# Designing a minibinder against a fructose-specific IIA component

A histidine on a strand sits among leucines, valines and basic side chains at this site on the fructose-specific phosphotransferase system IIA component from Gemmatimonadota. Facing it is a helical minibinder of 64 residues. Every structure and binding outcome here is computed, and none comes from an experiment.

Target sequence: MLLNELLTPERVRVPLRGGSKQDLLQELVALLHDQGAVADAEGVLASVRQREELLSTGVGSGVAIPHGKSNSVPELVMAAGVTREPVDFDSLDGQPVRLMFLLVGPENAAGQHVKALSRISRMVRRDGFRERLVAAQSADEFMALLAEAEAL

Starting binder: MSAEEVEARLRELFRQEKPFEAWVLVVEYEQAASREGSPEAQRAIRRVFSFFRRLYREWLARNQ

This is the structural model for those sequences.
């Protein structure tokens, strides 16, 4: 499953409006909720926050990949965005975050979940790609960059 | 896979300069172990995460 298949432009926000870690997590969950992908926004947000407390998903180099599990979500779904300003995310390398991918799915999708996290991690490490996504001016541009990268 | 086995693999991945693969491994471990929900599983997850953080900090110091 390609990352391009987990996202739509309506689930991407450029720029994200939140100015703090907690606001950004809430904003990304709300984006999925508003698009009908998540019915229980509060329960999903709680799951994402609880997971974040165990080990930061600020994986380094300005990227965070917050995630959570909820059986109220019928399938793996994703939201993504670029922050307006660098945001402190308690990242593993101590760097602020600009690029975010949120993953949520039911407990039985754990294998798909791990595969999606691995694909995101690999893609954002490609030379210059992370910077191109951060420079995107719209959700449509963000999606076009993602689709181009996955076509290769 | 036991906590000890995961820790051995984490050492190997950091020796290979693969911190992202190490992060994915600990997430995979956490998702598998958390299904059991036992206090023992929760302690093992915290142990593995703490071990990962220490290796990551050491890796950062080498690569700054």
């Amino acid at each position: 499953m390609l990352l391009n298949e987990l996202l739509t432009p309506e689930r991407v926000r450029v720029p994200l409006r939140g100015g703090s870690k907690q606001d950004l997590l809430q904003e990304l969950v709300a984006l999925l909720h508003d698009q009908g992908a998540v019915a229980d926004a509060e329960g999903v947000l709680a799951s994402v926050r609880q997971r974040e407390e165990l080990l930061s998903t600020g994986v380094g180099s300005g990227v965070a990949i917050p995630h959570g599990k909820s059986n109220s979500v019928p399938e793996l779904v994703m939201a993504a965005g670029v922050t307006r300003e660098p945001v402190d995310f308690d990242s593993l390398d101590g760097q602020p975050v600009r690029l975010m991918f949120l993953l949520v799915g039911p407990e039985n999708a754990a294998g798909q979940h791990v595969k999606a996290l691995s694909r995101i991690s690999r893609m954002v490490r490609r030379d210059g790609f992370r910077e191109r996504l951060v420079a995107a001016q719209s959700a449509d541009e963000f999606m076009a960059l993602l689709a181009e990268a996955e076509a290769l | 896979m036991s906590a000890e086995e995961v820790e051995a693999r984490l050492r190997e991945l950091f020796r290979q300069e693969k911190p992202f693969e190490a992060w994915v491994l600990v997430v995979e471990y956490e998702q598998a172990a958390s299904r059991e929900g036992s206090p023992e599983a929760q302690r093992a997850i915290r142990r593995v995460f703490s071990f990962f953080r220490r290796l990551y900090r050491e890796w950062l110091a080498r690569n700054q």

The binder's second helix lies against the target's histidine, H67, and nearby V59 and L117, while its third helix covers target L54, L55 and L92. Each mutant is made from the current lead, the best design so far, which is initially the starting binder.

## 1. F20→P and R53→M

Binder F20, in helix 2, packs against target V59, S121 and R125. Binder R53, in helix 3, touches target L55 and hydrogen-bonds to the L54 backbone. Should both substitutions be made, predicted recognition of the target deteriorates sharply.

P20 reaches only target R125, and M53 rests on L55 and L92. Binder Y56 also loses its hydrogen bond to the target V59 backbone. Lost ring packing and lost backbone bonds could both contribute.

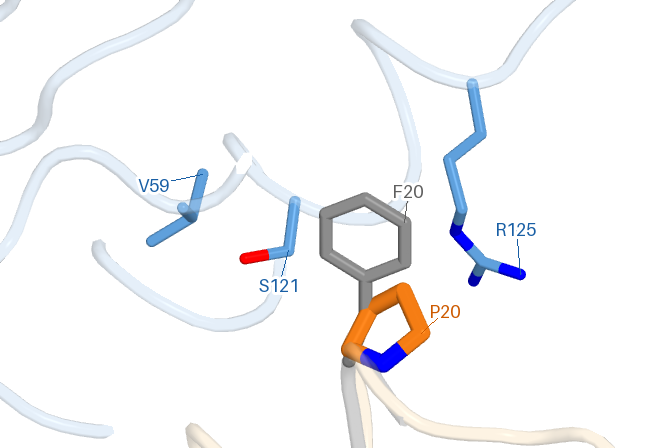
F20→P near target V59, S121 and R125, with the old side chain gray, the new one orange and target residues blue. Here and below, any dashes link polar atoms that lie close in one sampled model; the text follows the consensus of the predictions, so the two can differ.

## 2. V26→L and F49→E

Binder V26, in helix 2, grazes target L55, while F49, in helix 3, packs against L54 and L55. Compared with the current lead, this pair produces looser predicted binding.

L26 remains peripheral, and E49 scarcely reaches target L54. A carboxylate is probably a poor replacement for a ring covering leucines.

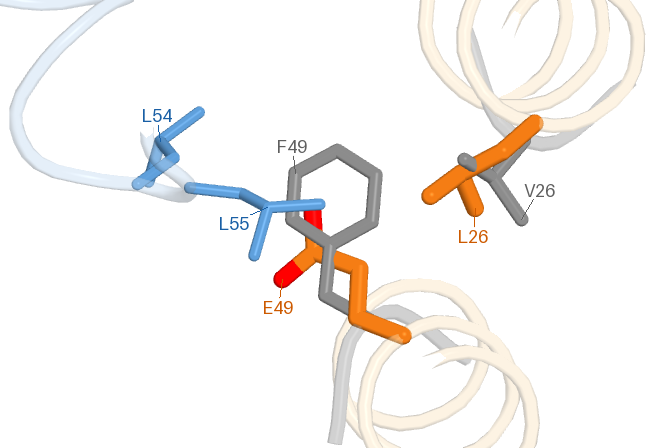
F49→E and V26→L beside target L54 and L55.

## 3. E30→I

Binder E30, in helix 2, forms a salt bridge with target R51. Relative to the current lead, E30→I seems in the model to strongly disfavor complex formation.

I30 packs against target L54 and the pose shifts: binder W23 gains target R51 and L55 but leaves I65, and binder V27 leaves H67. The charge pair may help hold the helix in register.

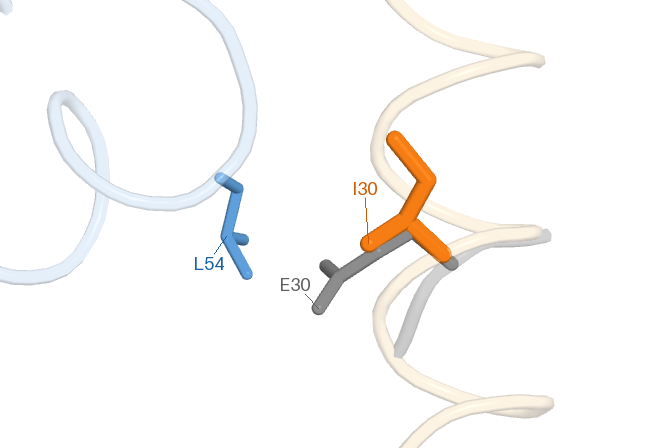
E30→I near target L54, with the old binder laid onto the new pose.

## 4. V27→L

Binder V27, in helix 2, nestles against target H67 and L117. Set against the current lead, the V27→L mutant is predicted to bind more weakly.

L27 keeps target L117 but loses H67, as does binder W23. The longer side chain apparently fits this space less well.

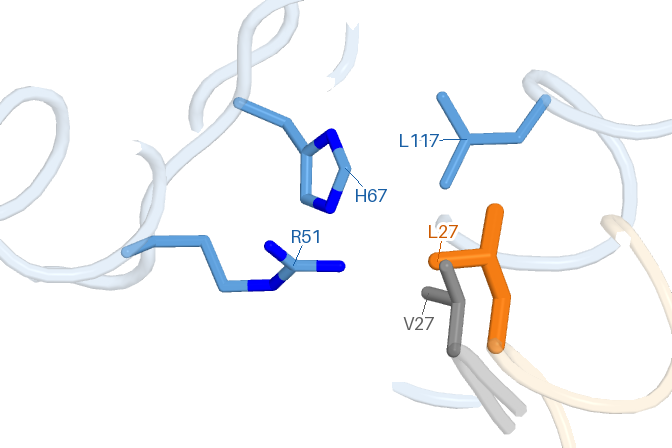
V27→L with target R51, H67 and L117.

## 5. E30→Y and F52→W

Binder E30 pairs with target R51, and F52, in helix 3, packs against target L55 and L92. Carrying both substitutions, the binder is greatly impaired in predicted binding relative to the current lead.

Y30 lies against target R51 and L54 without a salt bridge. W52 keeps the same partners, but binder R53 loses its backbone bond. Removing the acid may suffice to explain this, so tryptophan cannot be judged separately.

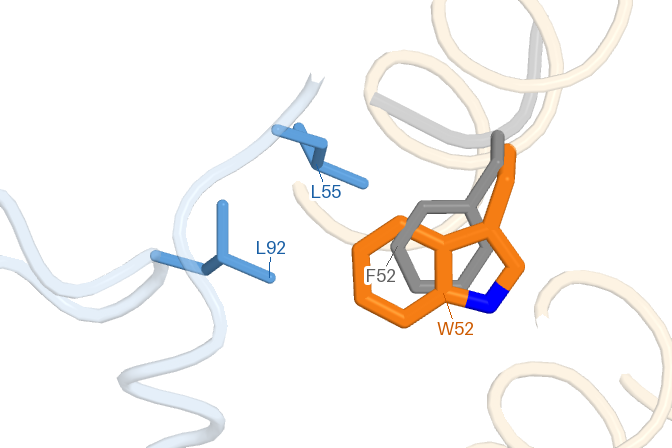
F52→W beside target L55 and L92.

## 6. V27→L and L60→K

Binder V27 touches target H67 and L117, and L60, in helix 3, rests on target D93. Should these substitutions be combined, modelled recognition falls far below that of the current lead.

L27 again loses target H67. K60 hydrogen-bonds to the target D93 backbone, while binder W23 leaves H67 and L117 and binder Y56 loses its backbone bond. Since V27→L alone costs less, the lysine probably adds to the damage.

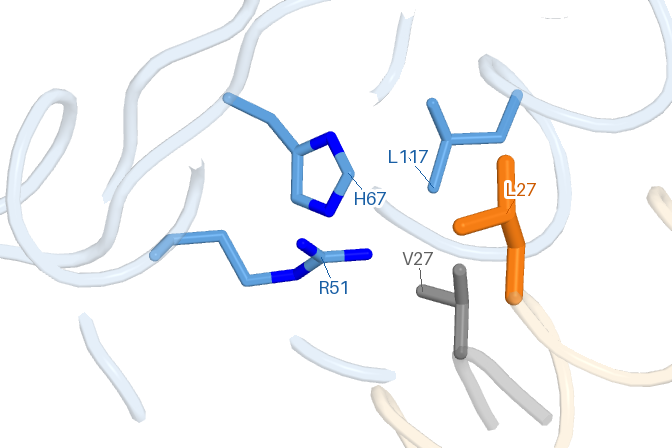
V27→L among target R51, H67 and L117.

## 7. Q31→S and F49→Y

Binder Q31, in helix 2, touches target A110, and F49 covers target L54 and L55. This pair produces predicted binding roughly equivalent to that of the current lead, which stays in place.

S31 hydrogen-bonds to target K69, and Y49 retains both leucines. Keeping the ring likely preserves the packing, while serine trades one modest contact for another.

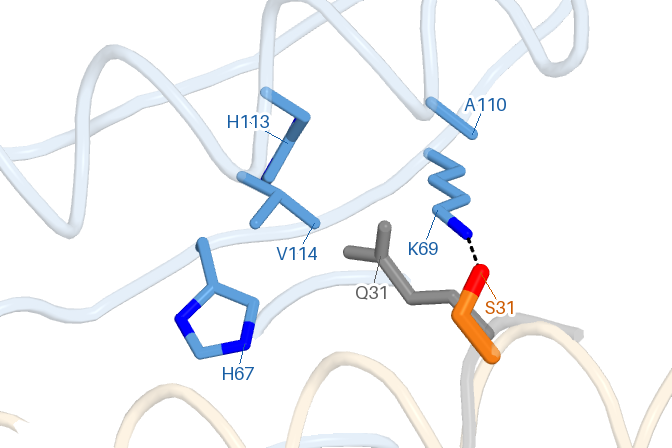
Q31→S near target H67, K69, A110, H113 and V114.

## 8. R53→F and Y56→M

Binder R53 bonds to the target L54 backbone. Binder Y56, also in helix 3, bonds to the target V59 backbone and packs against L92 and D93. Relative to the current lead, these substitutions seem to heavily disfavor the modelled complex.

No reliable pose emerges, so the new contacts are unknown. Neither new side chain can replace those hydrogen bonds, which is a plausible cause.

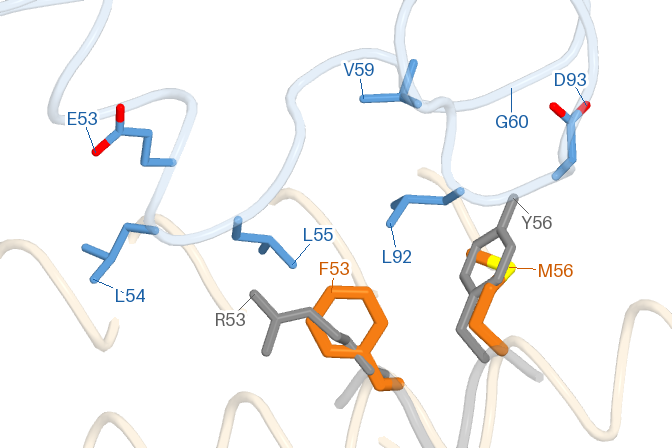
Y56→M and R53→F with target E53, L54, L55, V59, G60, L92 and D93.

## 9. V27→A and R53→Y

Binder V27 sits against target H67 and L117, while R53 engages target L54 and L55. Between this mutant and the current lead, the mutant is expected to bind far more weakly.

A27 only brushes target L117, and Y53 packs against L55 and L92 without the backbone bond. Alanine probably underfills its space, though either substitution could dominate.

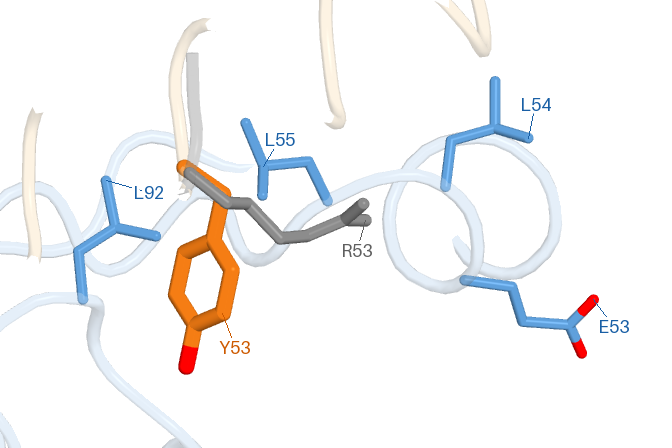
R53→Y beside target E53, L54, L55 and L92.

## 10. V24→T and E28→R

In helix 2, binder V24 lightly touches target V114, S118 and S121, and E28 packs against V114. Carrying both substitutions, the binder is severely impaired in computed binding beside the current lead.

T24 slips off target V114, R28 stays on it, and binder W23 loses target L117. These small changes do not readily explain so large a drop.

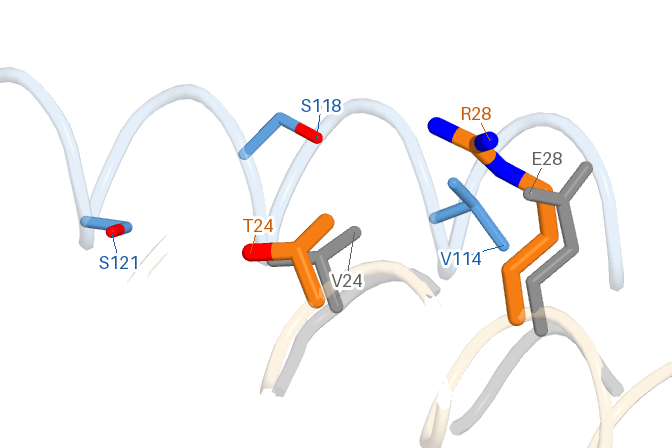
V24→T and E28→R facing target V114, S118 and S121.

## 11. Y56→T

Binder Y56 spans target L92 and D93 and bonds to the V59 backbone. Should Y56→T be made, predicted recognition deteriorates steeply.

T56 touches only target L92, and binder F20 and W23 lose target S121 and L117, respectively. Threonine has a hydroxyl but apparently lacks the reach and ring surface needed here.

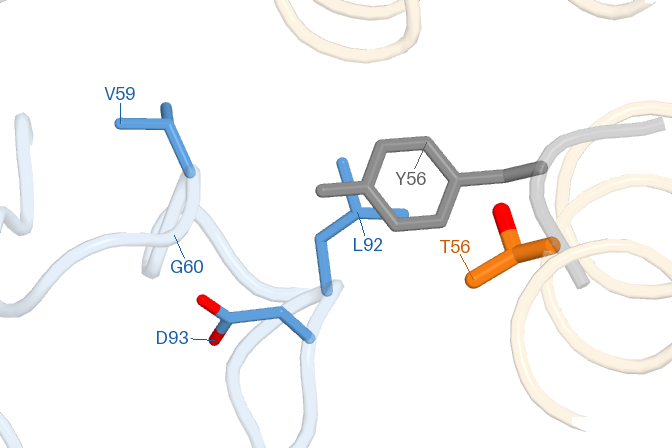
Y56→T with target V59, G60, L92 and D93.

## 12. Q31→M

Binder Q31 rests on target A110. Compared with the current lead, Q31→M produces tighter predicted binding, and this mutant becomes the lead.

M31 packs against target A110 and H113. Binder E30 now pairs with target K69, although binder R53 leaves L55. The flexible, nonpolar side chain probably suits this helix surface, and the new charge pairing may help.

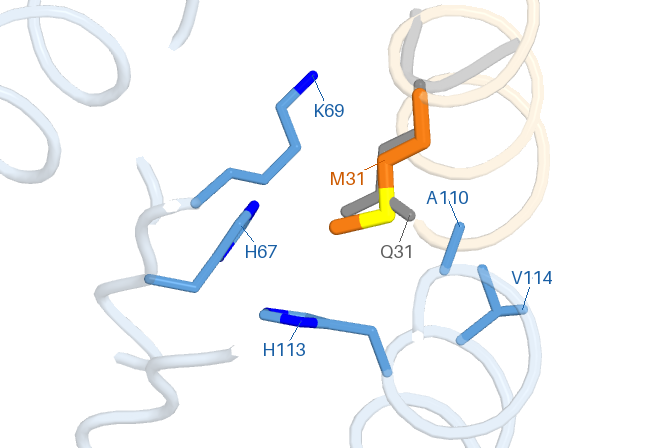
Q31→M among target H67, K69, A110, H113 and V114.

## 13. E30→L and F49→Y

Binder E30 now bridges to target K69, and F49 covers target L54 and L55. Relative to the current lead, this pair seems to disfavor complex formation in the model.

L30 packs against target R51 and L54, while Y49 keeps only L55. Because Y49 appeared tolerable in mutant 7, the missing acid is the likelier cause.

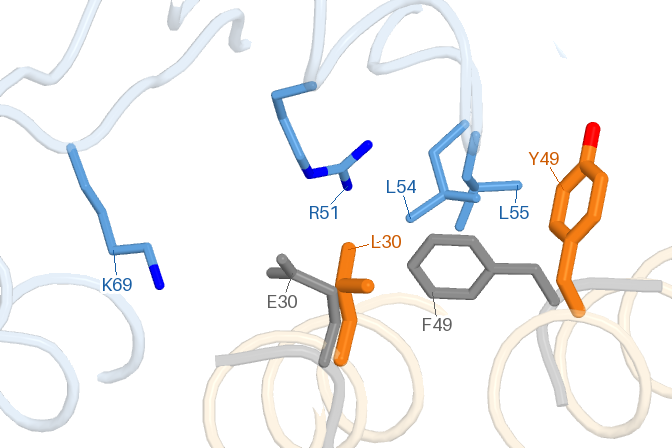
F49→Y and E30→L with target R51, L54, L55 and K69.

## 14. R35→F and Y56→I

Binder R35, in helix 2, hydrogen-bonds to the target E107 backbone, and Y56 packs against target L92 and D93. Against the current lead, this mutant is predicted to bind much more weakly.

F35 lies on target E107 and N108, and I56 hardly reaches L92. As with threonine, a short branched residue seems unable to replace tyrosine, though R35→F may share the cost.

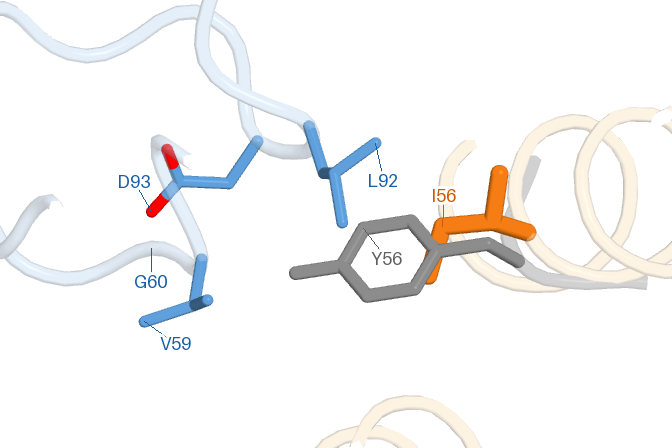
Y56→I near target V59, G60, L92 and D93.

## 15. M31→T and F49→Y

Binder M31 touches target A110 and H113, and F49 lies over target L54 and L55. Carrying both substitutions, the binder is essentially unchanged in predicted binding, and the current lead is retained.

T31 keeps target A110 and hydrogen-bonds to K69, which loses its links to binder E30 and S34. Y49 covers both leucines, and binder F20 and V24 gain target V124 and L117, respectively. Gains and losses may cancel.

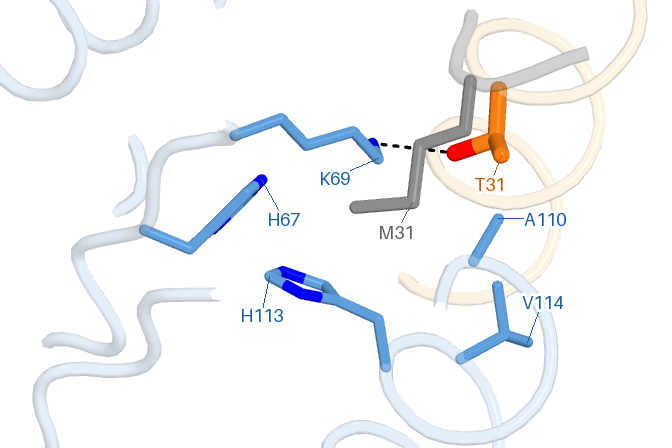
M31→T beside target H67, K69, A110, H113 and V114.

## 16. F52→T

Binder F52 spans target L55 and L92. Should F52→T be made, modelled recognition drops well below that of the current lead, a large loss.

T52 keeps only target L55. Binder W23 picks up target L92 but gives up H67 and L117. The ring at 52 probably both covers the leucines and supports packing nearby.

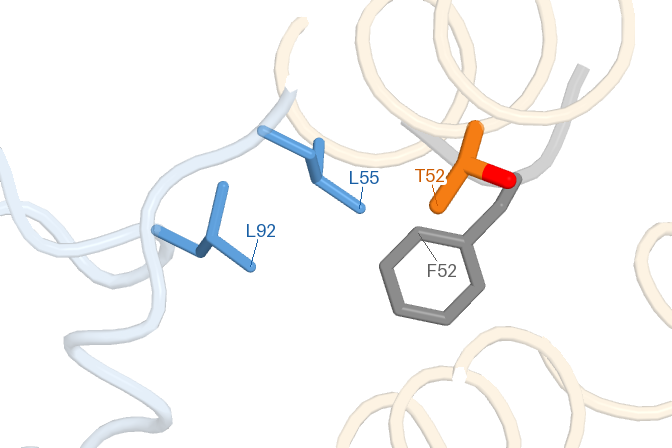
F52→T against target L55 and L92.

## 17. K18→E and W23→F

Binder K18, in a loop, has no lasting target contact. Binder W23, in helix 2, bonds to the target S56 backbone and packs against T57, V59, I65, H67 and L117. Compared with the current lead, this pair produces tighter predicted binding, and both substitutions are kept.

E18 forms a salt bridge with target R125. F23 gives up target S56, I65 and H67 but adds L55 and L92, while binder F20 gains V124 and V24 gains L117. Charge matching and a better-seated ring are both plausible, and neither is tested alone.

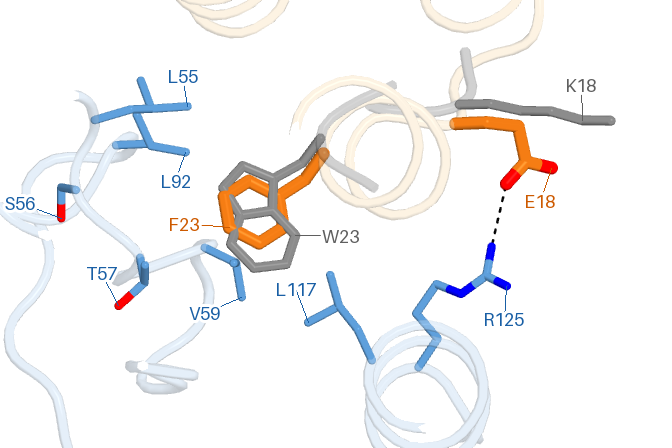
W23→F and K18→E with target L55, S56, T57, V59, L92, L117 and R125.

## What this target wants

The best design overall is mutant 17, carrying K18→E, W23→F and Q31→M. Its modelled interface is confident, and its predicted binding is far better than that of the starting binder.

Final binder: MSAEEVEARLRELFRQEEPFEAFVLVVEYEMAASREGSPEAQRAIRRVFSFFRRLYREWLARNQ

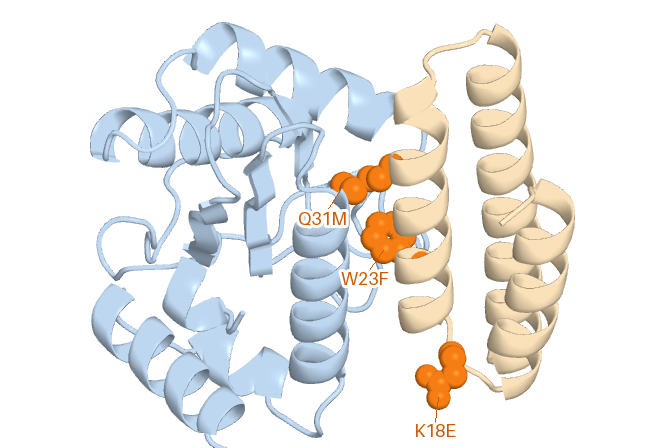
The final complex, with the target pale blue, the binder pale orange and side chains that differ from the start as orange spheres.

The predictions favor an aromatic core: binder F20, F23, F49 and F52 covering target L54, L55, V59, L92 and L117, with tyrosine apparently acceptable at 49. Binder Y56 supplies a long ring and a bond to the target V59 backbone, and every mutant replacing R53, which bonds to the L54 backbone, fares poorly. Binder position 27 suits compact valine against target H67 and L117. Position 31 prefers methionine to glutamine, though threonine matches it alongside Y49.

Around this core, the models favor acids facing the target's bases: binder E18 and E21 at R125, and E30 at K69 or R51. They argue against removing the acid at 30, lengthening the side chain at 27, shrinking the rings at 52 or 56 to short branched residues, and probably placing a charge at 49 or 60.